# Design review: a minibinder against ribosomal protein uL10

The target is large ribosomal subunit protein uL10 from Crocosphaera subtropica.

Target sequence: MGRTRENKATVIADLKELLSEAQLGMVIDYQGLSVAEITELRNRLRPSGAICKVTKNTLMEQAITGDEAWEPMTNFLKGSSAFVLVKDDVGSAVRAYQSFKKDTKKTEFRGGVMQGQALNEDQVKAIADLPSKEELIGQVAGAINSIATKLAVGVNEVPTSIGRGINDIPNSLGRVMAAMAAKEEGNG

Starting binder: SEEEKKEVIKEFKEVYPKHRAKLEKEYKREIKKNPSESVISKYALKFMVMYLMFKQLIEEVKAQ

Predicted structure:
Amino acid sequence: MGRTRENKATVIADLKELLSEAQLGMVIDYQGLSVAEITELRNRLRPSGAICKVTKNTLMEQAITGDEAWEPMTNFLKGSSAFVLVKDDVGSAVRAYQSFKKDTKKTEFRGGVMQGQALNEDQVKAIADLPSKEELIGQVAGAINSIATKLAVGVNEVPTSIGRGINDIPNSLGRVMAAMAAKEEGNG
Amino acid sequence: SEEEKKEVIKEFKEVYPKHRAKLEKEYKREIKKNPSESVISKYALKFMVMYLMFKQLIEEVKAQ
């Protein structure tokens, strides 16, 4: 009790908005966390801009229905789910979650989703080594007339390297990576 | 500040290849140590995330 059909629709709409802005979604089993611990997780995630939503799996399932980018999340929608949705600073968000997990030892990672790909815990951990958004902005802010001028994103690269299996990355850089992998595995 | 936008975008386009080259070197070293699908998958993910972060930053600049 405590929810109507209008409240469900509002939650679903809110989830859809968050998903539309998110680059990474992580599904976490939060069973056993106190309110204080959930608040602490949210505080740790705040600098990265990540949002932690605790909601029913069925509402998230409805929110991702028909969304090819988030469909892989369906496999993680069981039990007591908390959803960490990360807009852009994915490395910082992953580091914050991992630090929280280490300190509390109460959460279980179910899976992540990025660009239509399901990610396991080891894959998500690999993201933690990447530079933060703040570090990248700092490398640029010194070359413009004000640090506060811009958040900036630069890419002329193709985003296809994850969507391929081993040795078949389809573009210039992806081909180089596959060639390096084949060289090591196939004797060069 | 269209001029400022263009300059910031240009600088990110100069910074991105440096980070990408760093990852390429790491990948080359790590795949030599452990020629496995898990290393390839790990670095493919790192390359994708790096690309998306830079793409998102440029989009935010353009939206200013």

All structures and outcomes here are computed predictions, with no experimental check.

## 1. F12Y, K32T, Q56M, L57F

Grafting F12Y, K32T, Q56M and L57F onto the starting design, the first baseline, greatly loosens its predicted grip. The variant cannot be placed reliably, so its contacts are unknown. In the baseline, binder F12 meets target V140, and binder L57 nestles against target L136 and I137. A hydroxyl or a bulky ring may fit these nonpolar sites poorly, but no single change can be blamed.

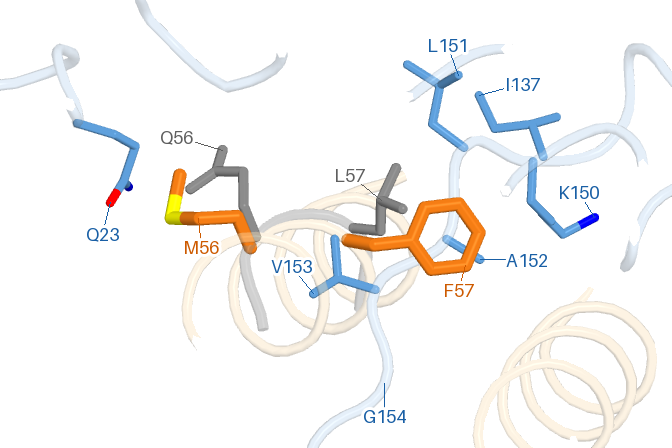
L57F and Q56M laid onto the earlier pose near target Q23, I137 and L151, with old side chains gray, new ones orange and target residues blue. Each close-up shows one of several predicted models, with close polar atoms joined by dashes; the text follows the consensus of the predictions, so the two can differ.

## 2. E11Q, V15L

For E11Q and V15L, the prediction is improved binding. Both lie in the binder's first helix. As the pose shifts, Q11 keeps target V140 and trades target A143 for I144, while L15 meets target Q139 as valine did. Removing a charge beside nonpolar residues may help, as may leucine's longer reach. This variant becomes the baseline.

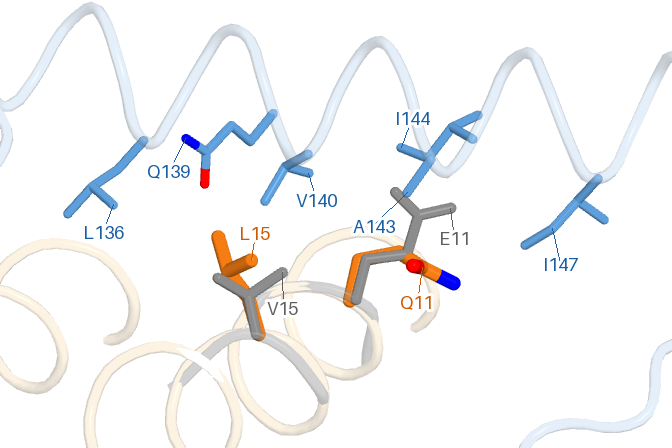
E11Q and V15L beside target Q139, V140, A143 and I144.

## 3. F47M, Q56M

The F47M and Q56M changes seem to help predicted binding. In the binder's second helix, position 47 goes from no lasting contact to grazing target L173, and M56 adds target K87 to the existing contact with D88. The pose also shifts, bringing binder Y16 against target I166. Flexible methionines may settle more easily here, though their effects cannot be separated. Both are carried forward.

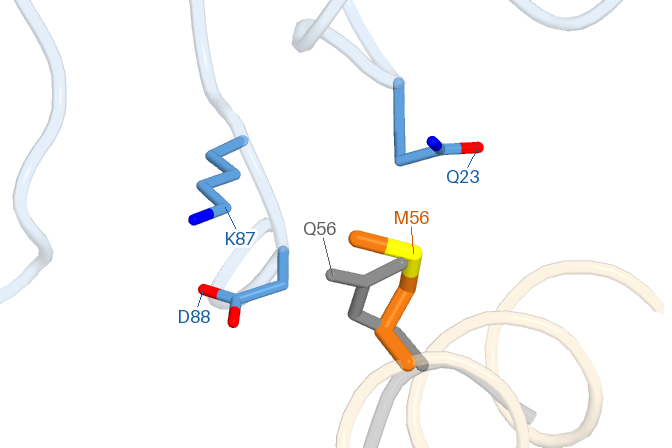
Q56M with target Q23, K87 and D88.

## 4. F12W, K42H

If F12W and K42H are tested together, they are expected to come out behind the baseline. Binder W12 retains target L136, I137 and V140, and H42 retains target A126, so local contacts explain little. The larger ring may drive the accompanying shift, which separates binder Y16 from target I166 and I169, and binder L45 from target L119. Neither change is kept.

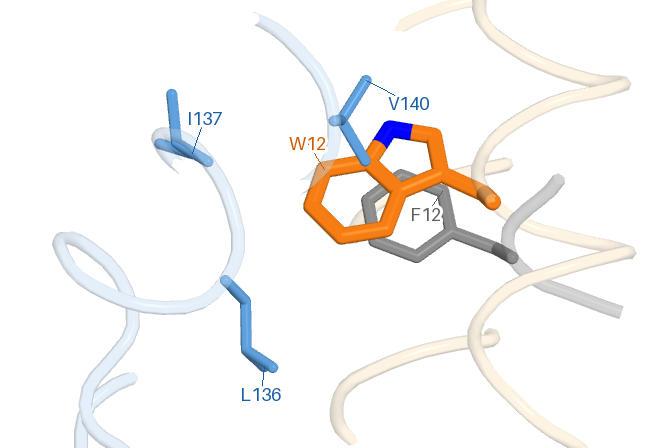
F12W against target L136, I137 and V140.

## 5. Y16H, H19Y, A44K, L52N

Under Y16H, H19Y, A44K and L52N, the modelled affinity moves upward. Binder N52 replaces leucine's contact with target Q115 by a hydrogen bond to target Q23, a plausible pairing of amides. Binder Y19 preserves histidine's contacts with target P131 and L136 and its hydrogen bond to Q139.

Binder positions 16 and 44 disengage, while in the shifted pose binder Y27, K32 and M50 reach target M177, E184 and L130, respectively. Credit cannot be divided among the four changes, which all enter the baseline.

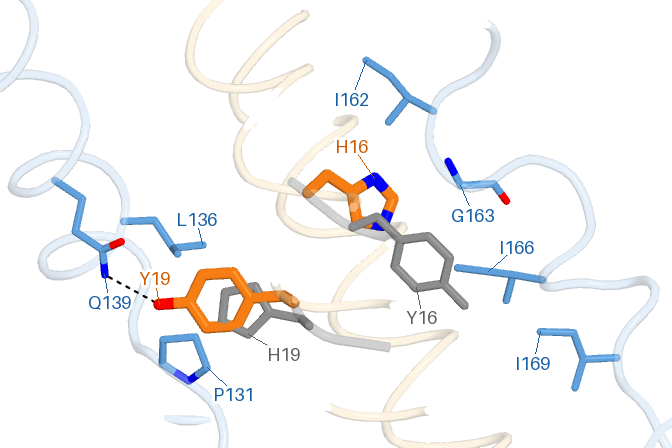
H19Y and Y16H with target P131, L136, Q139, I166 and I169.

## 6. V8Y, Q11M, M48L, M50I

Together, V8Y, Q11M, M48L and M50I likely leave complex formation unaffected, as modelled. Binder Y8 and M11 cover more of the target helix from V140 to I147, but binder L48 loses target M114 and K32 loses target E184. Gains and losses may cancel. The baseline stays.

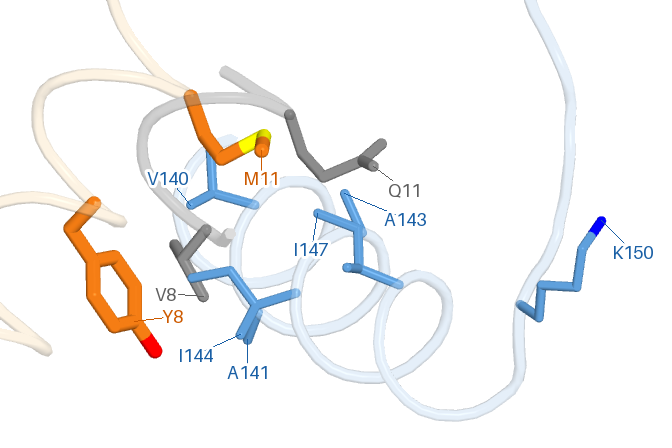
Q11M and V8Y along target V140, A141, I144 and I147.

## 7. F12L, Y19V

Introducing F12L and Y19V leaves the predicted grip about the same. Binder L12 holds target V140 but gives up L136 and I137, while V19 only brushes target L136 and cannot hydrogen bond to Q139. Binder K46 also loses its salt bridge to target D129. Binder L23 gains target L130, yet the contacts hardly explain such tolerance. The variant is not adopted.

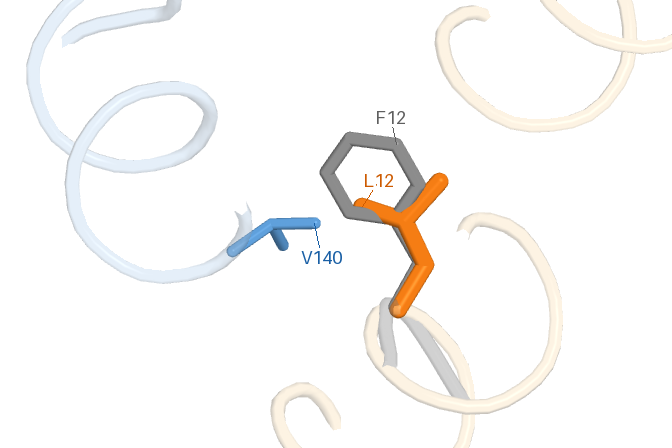
F12L near target V140, with the old binder laid onto the new pose.

## 8. Y19I, K46F

For Y19I and K46F, the computed call is much weaker binding, and no dependable pose emerges. In the baseline, binder K46 lies along target A126 and L130 and pairs with D129. Since position 19 accepts valine in variant 7, suspicion falls on the ring placed beside that aspartate. Variant 7 also survives without the salt bridge, so its loss alone seems insufficient. Both changes are dropped.

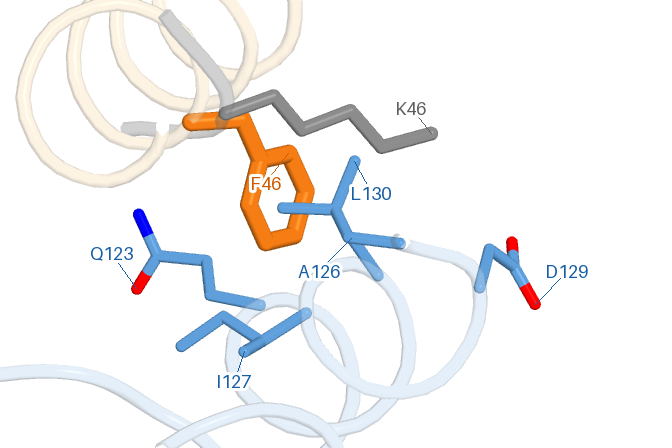
K46F laid onto the earlier pose near target A126, D129 and L130.

## 9. L15D, L57F

The L15D and L57F changes seem to hurt predicted binding severely, and the binder's placement is uncertain. Aspartate puts a charge where binder L15 rests on target Q139, and phenylalanine may crowd the site formed by target K133, L136 and I137. L57F also appears in variant 1, which is suggestive, though it is never tried alone. The baseline stands.

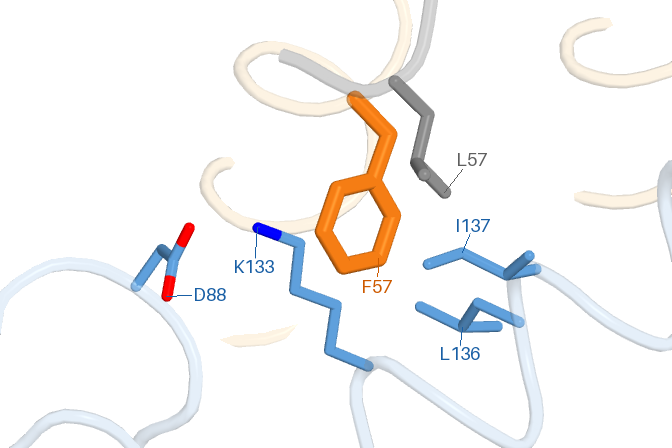
L57F among target D88, K133, L136 and I137.

## 10. H16Y, S41N

If tested, H16Y with S41N is predicted to finish behind the baseline. Binder S41 hydrogen bonds to target Q123, whereas N41 scarcely reaches it, perhaps because the longer side chain has the wrong geometry. Neither residue at binder position 16 makes a lasting contact. In the shifted pose, binder K32 and M50 lose target E184 and L130. The pair is set aside.

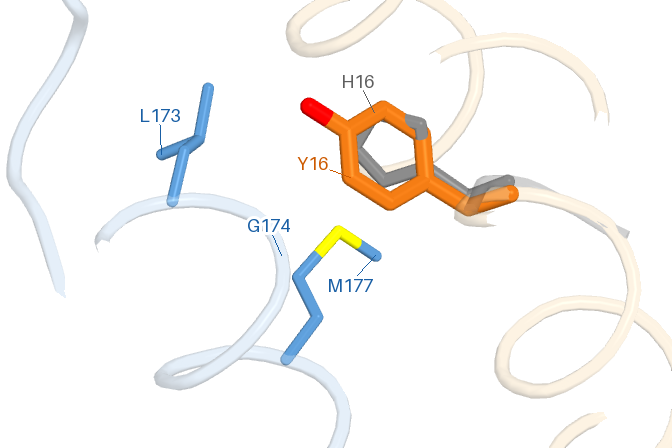
H16Y with target L173, G174 and M177, the old binder laid onto the new pose.

## 11. L15V, F54Q

Under L15V and F54Q, predicted affinity falls sharply. Binder V15 only skims target L136, Q139 and V140, and Q54 abandons phenylalanine's contact with target L136. Because the starting design accommodates V15, replacing the nonpolar ring with an amide may be the larger cost. Neither change is retained.

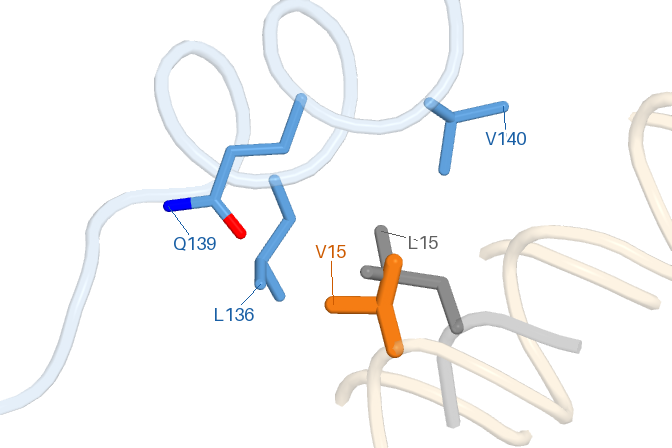
L15V beside target L136, Q139 and V140.

## 12. L15Y, K44V

L15Y with K44V is predicted to strongly disfavor complex formation. Both binder residues gain contacts, Y15 with target L136 and V44 with target M177. However, binder F12 loses target I137, and Y19 loses both target L136 and its hydrogen bond to Q139. The new tyrosine may displace its helical neighbors, although similar losses are harmless in variant 7, leaving the explanation incomplete. The baseline holds.

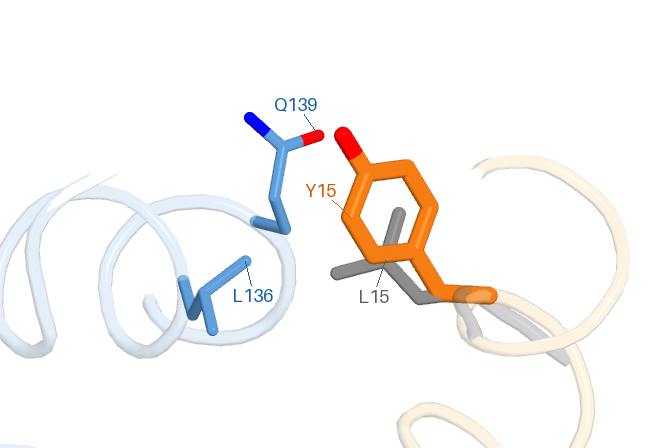
L15Y near target L136 and Q139, with the old binder laid onto the new pose.

## 13. H16Y, R20S

Grafting H16Y and R20S onto the baseline loosens its modelled grip. Binder Y16 gains target I169, while position 20 has no persistent partner before or after. As in variant 10, binder K32 and M50 lose target E184 and L130, hinting that the shared H16Y encourages a less favorable pose. These changes are discarded.

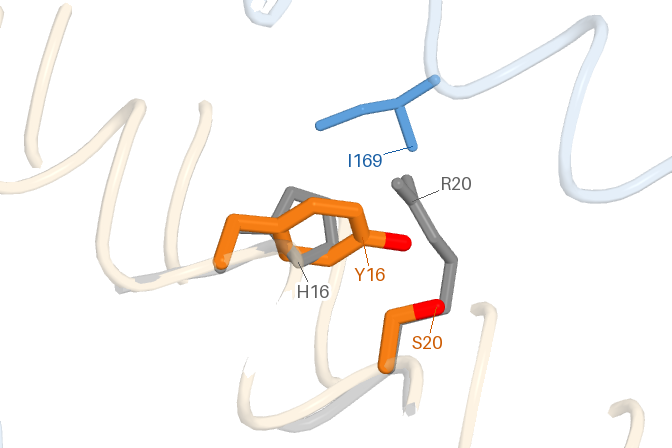
H16Y and R20S with target I169, the old binder laid onto the new pose.

## 14. Y19H, R20K, K44A, M53R

The prediction for Y19H, R20K, K44A and M53R is greatly weakened binding. Binder R53 exchanges methionine's packing against target S132, K133 and L136 for a hydrogen bond to the backbone of target P131. Binder H19 and A44 occur in earlier baselines, and position 20 stays off the interface, so a charge in this packed site is the likeliest cause, though unproven. None is kept.

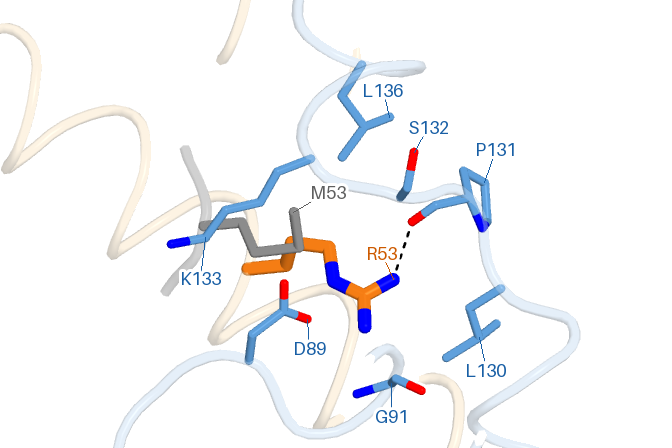
M53R among target P131, S132, K133 and L136.

## 15. H16R, L57V

The H16R and L57V changes seem to hurt computed binding. Binder V57 keeps target K133 but loses L136 and I137, suggesting valine is too short. Binder R16, like histidine, finds no stable partner, though it could contribute to the shift that separates binder Y27 and K32 from the target. The baseline is unchanged.

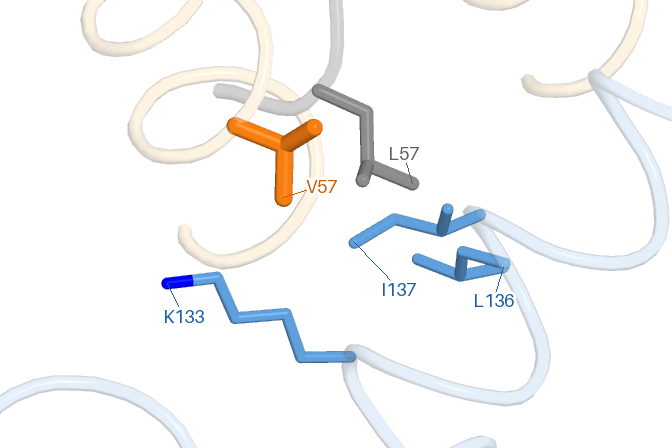
L57V facing target K133, L136 and I137.

## The resulting design

Variant 5 is the best overall, with far better predicted binding than the start. It carries E11Q, V15L, Y16H, H19Y, A44K, F47M, L52N and Q56M.

Final binder: SEEEKKEVIKQFKELHPKYRAKLEKEYKREIKKNPSESVISKYKLKMMVMYNMFKMLIEEVKAQ

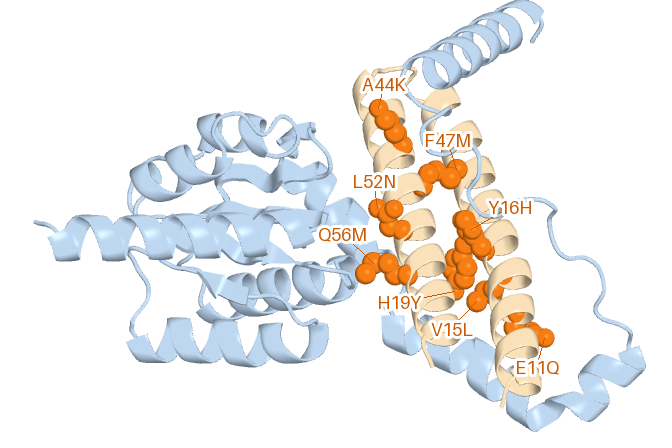
The whole final complex, with the target pale blue, the binder pale orange and side chains that differ from the start as orange spheres.

## What this target wants

The predictions favor nonpolar coverage around target L136, I137 and V140, supplied by binder F12, M53, F54 and L57, with L15 alongside. Binder L45 and V49, never varied, cover a second patch around target I127. Polar partners complete the interface: binder S41 with target Q123, N52 with target Q23, K46 with target D129 and E60 with target K133. Binder position 11 appears to suit a neutral side chain, and 12 and 19 tolerate smaller nonpolar ones together.

The predictions argue against binder variants with a charge at 15 or 53, a polar residue at 54, rings at 15, 46 or 57, larger side chains at 12 or 41, valine at 57, or a return to Y16. Each warning is inferred from changes made in combination.